The binder covered a patch of tRNA (guanine-N(7)-)-methyltransferase from Eubacteriales where helices met a cluster of loops. Tryptophan and isoleucine side chains on the helices offered a hydrophobic surface edged with charges, and the loops added acidic, basic and aromatic groups.

Target sequence: MRHRKKSWTEKELSENNTLISDATEYKGKWKEFFGNDNPIHIEIGCGKGGFITELSKRNADINYIGIEREKEIMAIALKRSRENGIGKNVAFAVTDAANLTECFEKGEVERIYLNFSDPWHRRKKWAKKRLTYRTFLAVYEQIFPSKGELFLKTDNKVLFESSLNEIADRGWRLHNITFDLHNSDYEGNIMTEYEKRFSELGQPIYRLEGYFNED

Starting design, a 65-residue minibinder: MLEAFLREYGNTMEEIILYLRAMRNYGYDLDDPEDRAEIREAAFIAAERNGYDGEELFRRFLASL

The predicted pose of the binder on its target:
């Protein structure tokens, strides 16, 4: 039987050196992977990789990992980041957020970004799938140092309201809460092309910062 | 997330099809008439924003399954 020619997604997934083939092999060893002691920030649901790659260009002293659960979506991020240029301080991994404790030891991840994650709002029973649901917050606590940060922005009101409650109920500190990011006094937002277009349509973006502190 | 990605500009038809395929892993069932209608609507929104024909995009998505 002849082998089929690889699709472009299969080629990108097998050949792109920024994709980590098995993130579980680096648990406790991320300093060795990056070759430095810089802090690690991750984006869960990195999509096309635009946010994490822009951050990596602005902050060479931080290591970034883009996480995506769907291989075919990750292939898009890999292709676009390769075409746009990518620094040595960025890598990508295909894994589910529920498995992060198999990929990172306690203290290895300082900050998590959740940008426009799925709201799971069409059925009430799906609330447990939100990346800010209490079981996921518990996962994040197990990879944070004693002080960890979760930065979230979304266009979905249901997700934002539930996130505020879940984070507060978990005992984290909330800061920089806004219901209209682009008309707020918040400084330092990194606006991607997607975000600019969304804002031009006149739709508000909600933003919060959650601060975990077990001290 | 997938909803945000499907509403973006600058997607190729092939990329949009990959997003639509991923919806199945987010609780959407093509055999459920309501879920199928939602996937079809997402396909038409994405097609309009990216300059594609919605019927052709949805047809190609189904053929990719």
């Amino acid at each position: 039987m002849r082998h089929r020619k690889k699709s472009w997604t299969e080629k990108e997934l097998s050949e792109n050196n920024t994709l980590i083939s098995d993130a579980t092999e680096y648990k406790g060893k991320w300093k060795e992977f990056f070759g430095n002691d810089n802090p690690i920030h991750i984006e869960i649901g990195c999509g096309k990789g635009g946010f994490i790659t822009e951050l990596s260009k602005r902050n060479a002293d931080i290591n970034y990992i883009g996480i995506e659960r769907e291989k075919e979506i990750m292939a898009i991020a890999l292709k676009r980041s390769r075409e746009n240029g990518i620094g040595k301080n960025v890598a990508f991994a295909v894994t589910d957020a529920a498995n992060l404790t198999e990929c990172f030891e306690k203290g290895e991840v300082e900050r998590i970004y959740l940008n426009f994650s799925d709201p799971w709002h069409r059925r009430k029973k799906w609330a447990k799938k939100r990346l800010t649901y209490r079981t996921f917050l518990a996962v994040y606590e197990q990879i944070f140092p004693s002080k960890g940060e979760l930065f979230l922005k979304t266009d979905n009101k249901v997700l934002f309201e539930s996130s505020l409650n879940e984070i507060a109920d978990r005992g984290w500190r909330l800061h920089n809460i806004t219901f209209d990011l682009h008309n707020s006094d918040y400084e330092g937002n990194i606006m991607t092309e997607y975000e600019k277009r969304f804002s031009e349509l006149g739709q508000p973006i909600y933003r919060l910062e959650g601060y975990f502190n077990e001290d | 997330m997938l909803e945000a990605f499907l509403r973006e500009y600058g997607n190729t038809m092939e990329e949009i099809i990959l997003y639509l395929r991923a919806m199945r892993n987010y609780g959407y069932d093509l055999d459920d008439p309501e879920d199928r209608a939602e996937i079809r609507e997402a396909a038409f929104i994405a097609a309009e924003r990216n300059g594609y024909d919605g019927e052709e995009l949805f047809r190609r998505f189904l053929a990719s399954l």

The binder's second helix lay against target Trp8, Glu72, Ile73 and Ile76, and the loop after it reached Asp118, Trp120 and Arg122. Its N-terminal segment met target Gly47, Lys48, Phe116 and Tyr194.

Each mutant carried one or more binder substitutions and was ranked against the parent, the best design up to that point. All structures and outcomes were computational predictions about the interface, and none was measured.

Consider M1E. Predicted affinity was about the same as the parent's. Met1, at the binder's N-terminus, had formed a backbone hydrogen bond with target Phe116. Glutamate instead touched target Gly45 and made a backbone hydrogen bond to Asp118, while bringing its negative charge close to that aspartate. Gains and losses may have cancelled, and Met1 stayed.

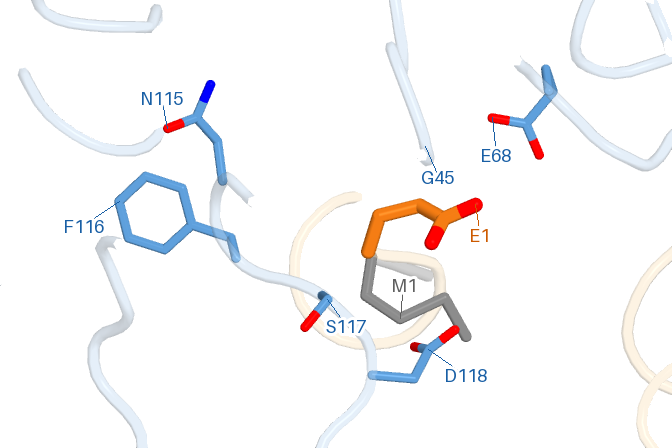
M1E near target Gly45, Phe116 and Asp118, with the old side chain in gray, the new one in orange and target residues in blue. The close-ups each come from a single predicted structure, whose polar contacts are dashed; a bond that most other predictions lack is treated as absent in the text.

With L18M, the complex was predicted to be about as stable as before. Leu18, in the binder's second helix, rested on target Trp8, Glu72 and Ile76. Methionine kept these partners and also reached Thr9, suggesting that a flexible hydrophobic chain could do much the same job. The parent was unchanged.

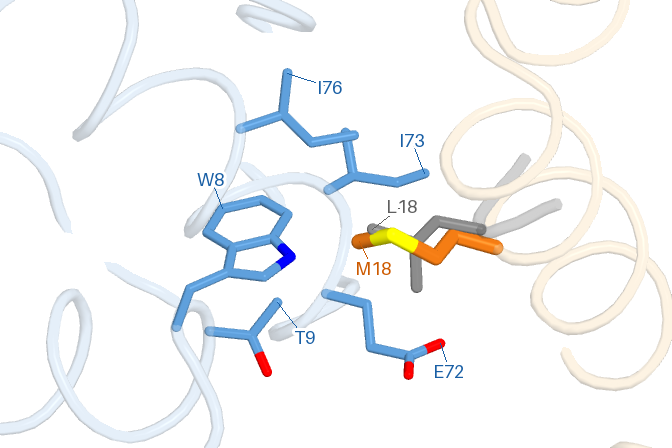
L18M among target Trp8, Thr9, Glu72 and Ile76.

N11K seemed unfavorable to predicted binding. Asn11, in the loop before the binder's second helix, had hydrogen-bonded to target Lys48, whereas the mutant could not be placed reliably on the target. Replacing a hydrogen-bond acceptor with a positive charge near target Lys48 and Arg80 probably caused repulsion. Asn11 was retained.

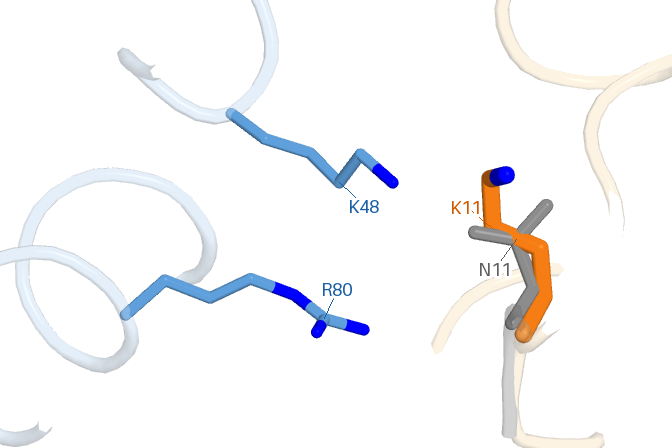
N11K beside target Lys48 and Arg80.

Relative to the parent, L18Y lowered predicted affinity. Leucine's fit against target Trp8, Glu72 and Ile76 gave way to an uncertain binding arrangement. A rigid phenol ring may have been too bulky for a site that had accepted methionine, and the substitution was dropped.

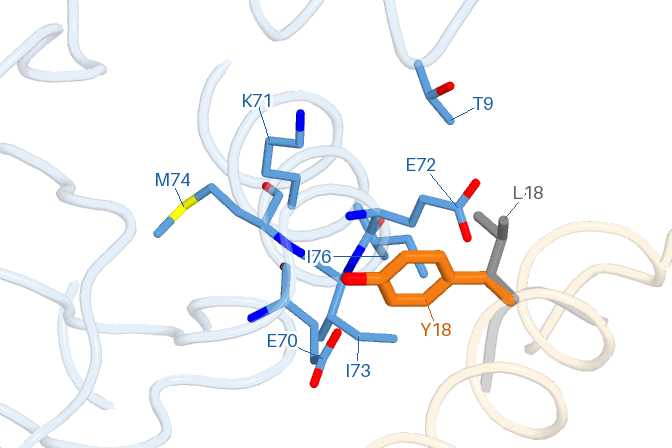
L18Y laid onto the parent's pose, near target Glu72, Ile73 and Ile76.

When the binder acquired L18W, the modelled complex was less stable. No dependable contacts could be assigned in place of leucine's. Together with the tyrosine result, this suggested that there was little room for a large ring between the binder helix and target Glu72 and Ile76. Leucine again stayed.

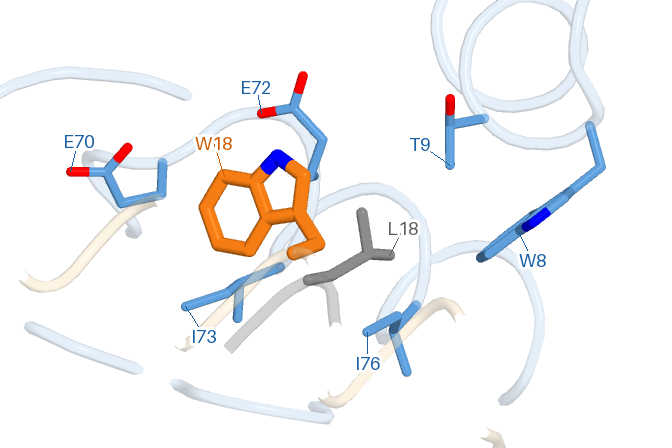
L18W with target Trp8, Glu72, Ile73 and Ile76.

Placed in the parent, Y9K appeared highly favorable to predicted binding. Tyr9, in the loop after the binder's first helix, had leaned on target Arg197, while lysine only grazed Glu193. Elsewhere, binder Asn11 gained a hydrogen bond to target Arg80, binder Glu15 a salt bridge to Lys79, and the backbone of binder Gly27 a hydrogen bond to Arg122, which lost its salt bridge to binder Glu38. Lysine's own contact did not explain so large a gain, which may have come from the binder settling differently. This mutant became the parent.

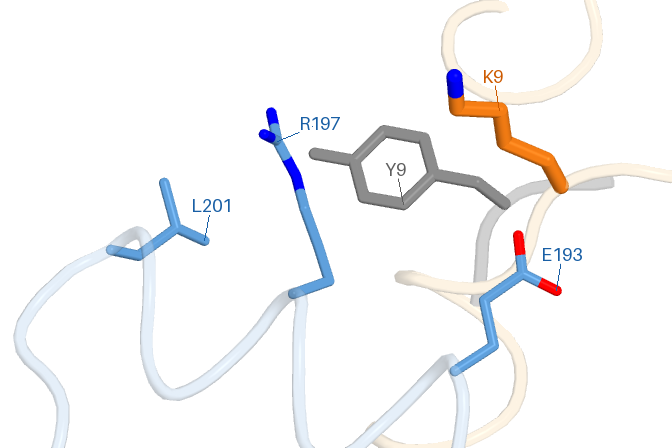
Y9K near target Glu193, Arg197 and Leu201.

Consider E15L, which sharply lowered predicted affinity. Glu15, in the binder's second helix, had lain against target Ile76 while forming salt bridges with Lys79 and Arg80. With leucine, the binder had no well-defined placement. Leucine might have suited the isoleucine, but it could not pair with either positive charge, a likely reason for the loss. Glu15 was kept.

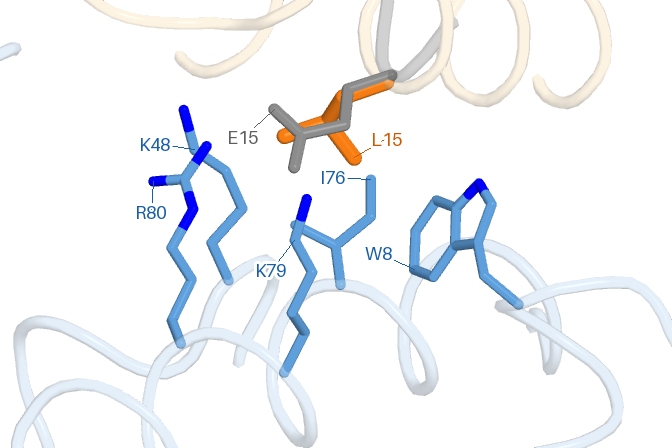
E15L laid onto the parent's pose, by target Ile76, Lys79 and Arg80.

With L18I, the complex was predicted to be more stable. Isoleucine preserved leucine's contacts with target Trp8, Glu72 and Ile76 and added Ile73, although binder Ala22 lost touch with target Ile73 and binder Tyr26 with target Glu70. Branching closer to the backbone apparently fitted this hydrophobic surface better without adding volume. The substitution was carried forward alongside Y9K.

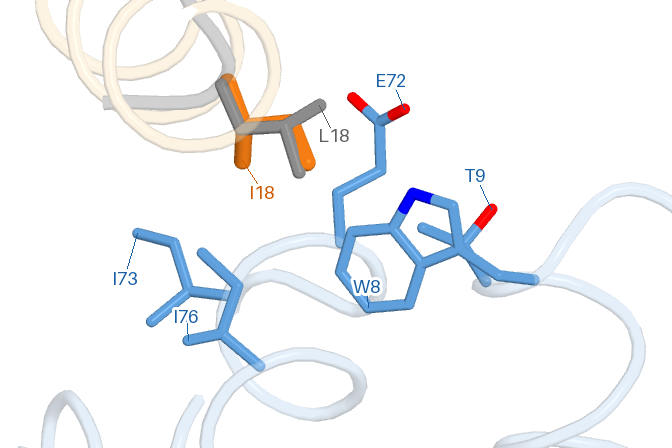
L18I among target Trp8, Glu72, Ile73 and Ile76.

Y28I seemed to work against binding in the predictions. Tyr28, in the loop after the binder's second helix, had lain against target Arg122, which isoleucine scarcely reached. Binder Glu38 regained its salt bridge to that arginine, but this was not enough. A flat ring probably offered the arginine a better surface than a short branched chain, and Tyr28 stayed.

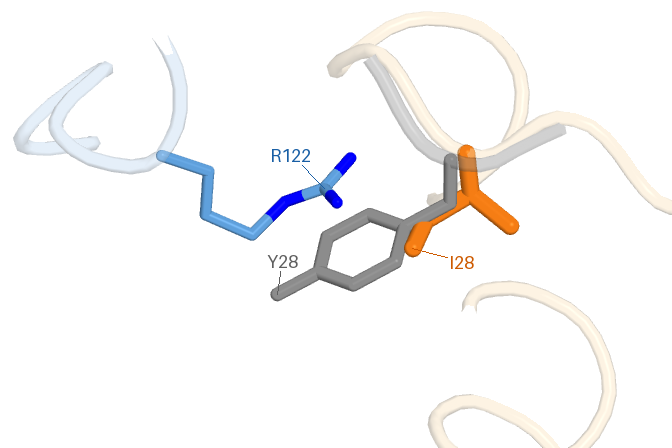
Y28I beside target Arg122.

Taken together, I18N, R21Y, A22Y and D35Q greatly lowered predicted affinity. In the parent, binder Ile18 had covered the hydrophobic patch and Ala22 had touched target Glu70, while binder Arg21 and Asp35 formed salt bridges with target Glu72 and Arg122, respectively. The mutant had no trustworthy pose and was set aside. Lost hydrophobic contact, lost charge pairs and crowding were all plausible causes, but none could be singled out.

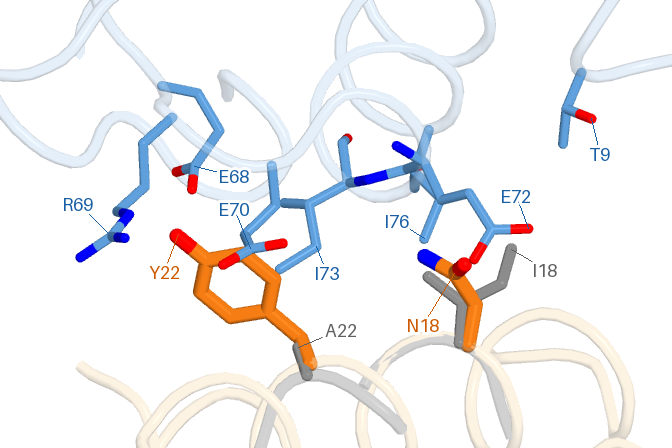
I18N and A22Y laid onto the parent's pose, near target Glu70, Glu72, Ile73 and Ile76.

Once the binder carried A4V, the modelled complex was about as stable as before. Ala4, in the first helix, had touched target Tyr194, and valine reached Phe116 as well, while binder Met1 lost contact with target Glu68. The site seemed to tolerate a slightly larger hydrophobic group without rewarding it, so alanine remained.

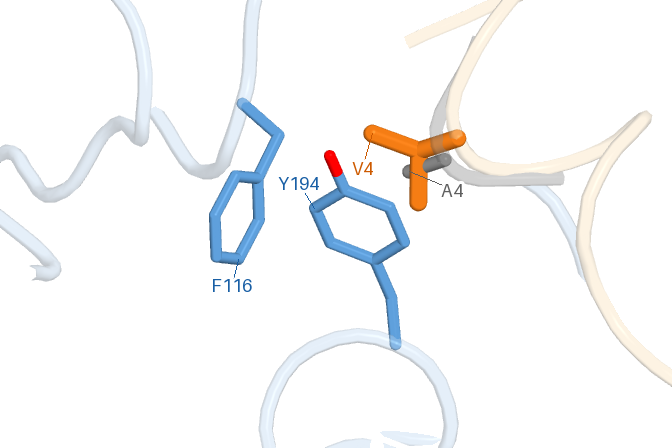
A4V near target Phe116 and Tyr194.

Y28Q appeared strongly unfavorable to predicted binding. Glutamine, like isoleucine, made only glancing contact with target Arg122. This time the backbone hydrogen bond from binder Gly27 to that arginine also disappeared, as did the contact of binder Met1 with target Glu68, which may explain the larger penalty. Binder Glu38 pairing with Arg122 and binder Ala22 touching target Ile73 did not compensate, and the parent stood.

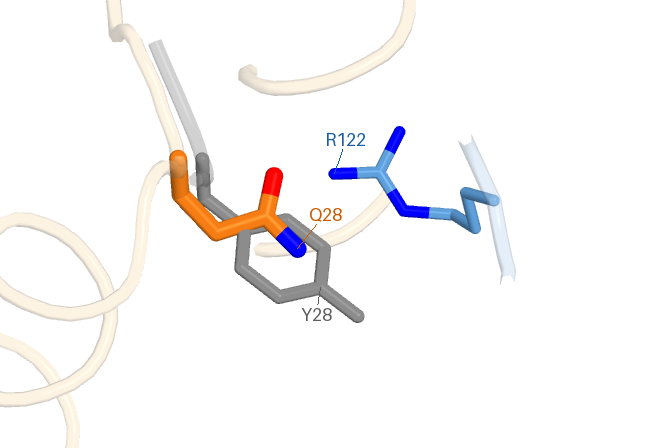
Y28Q beside target Arg122.

Consider F5N. Predicted affinity was neither clearly raised nor lowered. Phe5, in the binder's first helix, had pressed against target Lys48 and Ile76, whereas asparagine merely brushed Gly47 and Lys48. Binder Met1 shifted from target Glu68 to Gly47, and binder Asn11 and Ala22 lost their links to target Arg80 and Glu70, respectively. The contacts did not explain why this cost so little, but the ring seemed dispensable. The substitution was not adopted.

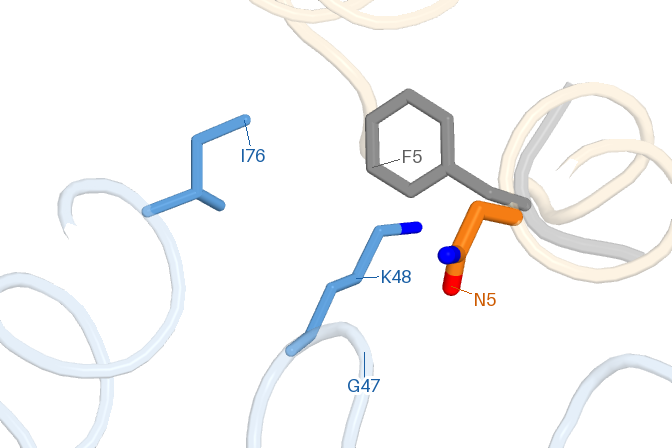
F5N with target Gly47, Lys48 and Ile76.

With E15D, the complex was expected to be less stable. Aspartate held on to target Ile76 and the salt bridge with Arg80, but lost glutamate's contacts with Trp8 and Lys79. A new salt bridge between binder Arg49 and target Glu193 did not make up the difference. Alongside the leucine result, this suggested that position 15 needed reach as well as negative charge, and glutamate stayed.

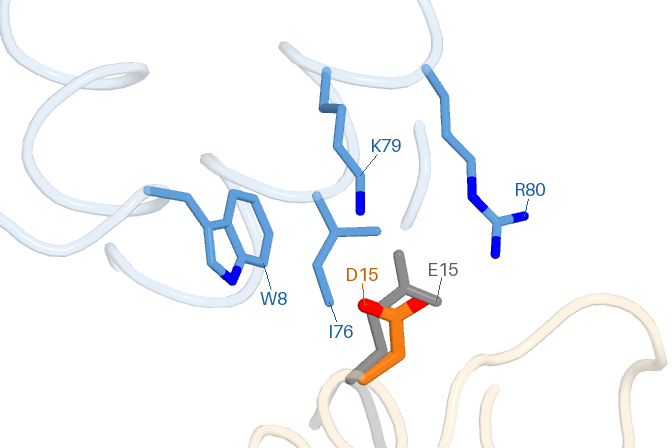
E15D near target Trp8, Ile76, Lys79 and Arg80.

The combination of F5L, E8D, N25H and E38A seemed favorable to predicted binding. Binder Leu5 lay against target Gly47, Lys48 and Ile73, where phenylalanine had met Lys48 and Ile76. In the following loop, binder Asp8 kept glutamate's salt bridge to target Lys48 and its contact with Tyr194, and added a salt bridge to Arg197, contact with Glu193 and a hydrogen bond to the Tyr194 backbone. Binder His25 hydrogen-bonded to target Glu70 as asparagine had, and Ala38, in the binder's third helix, gave up only a marginal contact with target Arg122.

Among the other shifts, binder Lys9 came close to the like charge of target Arg197, and binder Asn11 lost its hydrogen bond to target Arg80. The richer network around Asp8 was a plausible contributor, but none of these substitutions was tested alone. All four entered the parent.

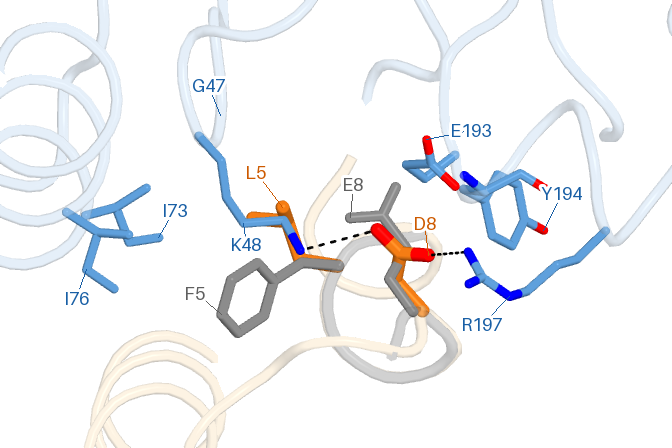
E8D and F5L with target Gly47, Lys48, Ile73, Glu193, Tyr194 and Arg197.

Relative to that parent, L2V, I16A, Y26L and Y52F left predicted affinity about level. Binder Val2 exchanged leucine's faint contact with target Ile73 for a backbone hydrogen bond to Asp118. Binder Leu26 kept tyrosine's contacts with target Asp118 and Trp120, lost Glu70 and made a backbone hydrogen bond to Arg122. Binder positions 16 and 52 had no lasting contact with the target before or after. The exchanges may have balanced, and none was kept.

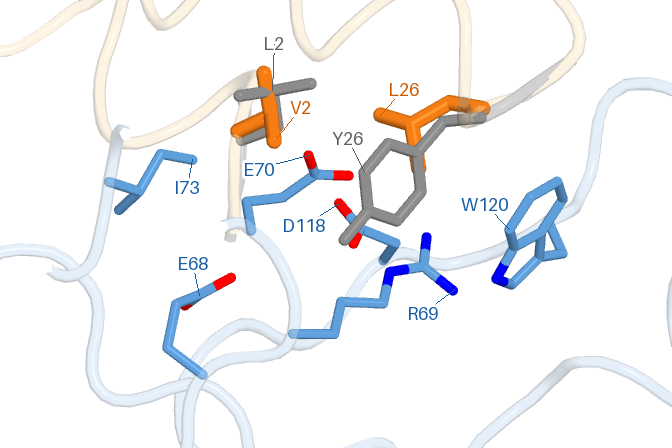
Y26L and L2V near target Glu70, Ile73, Asp118 and Trp120.

When the binder acquired M1S, A4F, H25N and G27T, the modelled complex was less stable. Binder Ser1 kept the backbone bond to target Phe116 but traded Gly47 for Ser117 and Asp118, and binder Phe4 added target Phe198 to alanine's contacts. Binder Asn25 lost histidine's hydrogen bond to target Glu70, while binder Thr27 touched target Trp120 and Trp126 in place of glycine's backbone bond to Arg122. Binder Asp8 also lost its bond to the target Tyr194 backbone, and binder Leu5 its contact with target Ile73. The lost hydrogen bonds may have outweighed the added packing, though no single substitution could be blamed. The parent was retained.

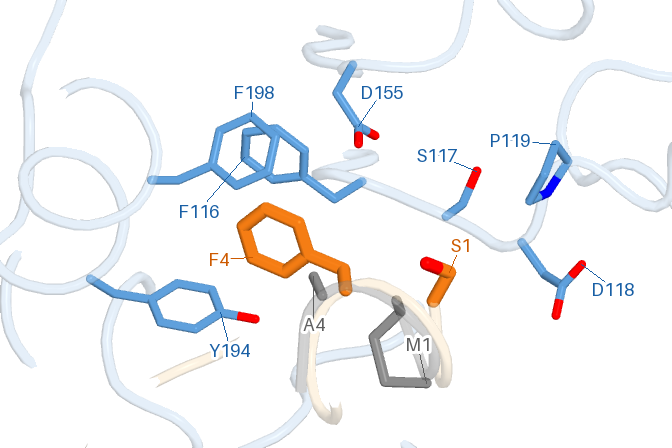
M1S and A4F near target Phe116, Ser117, Asp118, Tyr194 and Phe198.

The best design overall carried F5L, E8D, Y9K, L18I, N25H and E38A. It ranked far above the starting design, and its interface was predicted with confidence.

Final sequence: MLEALLRDKGNTMEEIIIYLRAMRHYGYDLDDPEDRAAIREAAFIAAERNGYDGEELFRRFLASL

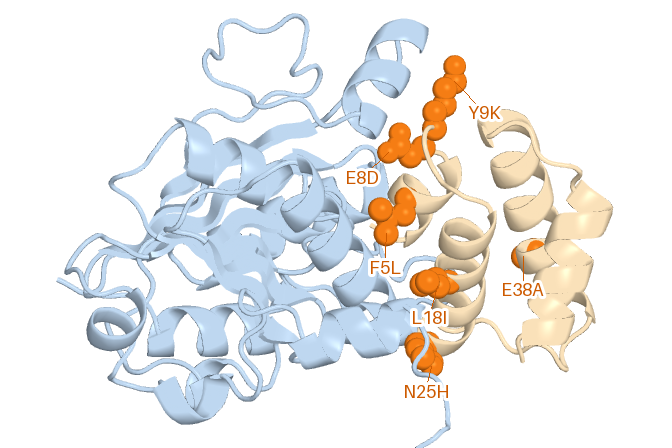
The whole final complex, with the target in pale blue, the binder in pale orange and side chains that differ from the start as orange spheres.

The predictions favored a binder with a compact hydrophobic center and well-matched polar groups around it. At binder position 18, isoleucine best suited target Trp8, Ile73 and Ile76. Position 15 called for glutamate, long and acidic, facing target Lys79 and Arg80, and position 11 did better with neutral asparagine beside target Lys48. Target Arg122 was best served by tyrosine at binder position 28, with the backbone of Gly27 alongside. Lysine was strongly preferred to tyrosine at position 9, perhaps for indirect reasons. Binder Asp8, bridging target Lys48 and Arg197, was favored as part of a set with Leu5, His25 and Ala38, while positions 1, 4 and 5 tolerated the single substitutions tried. The predictions argued against large aromatic rings at position 18, lysine at 11, a shorter or uncharged side chain at 15, and loss of the ring at 28.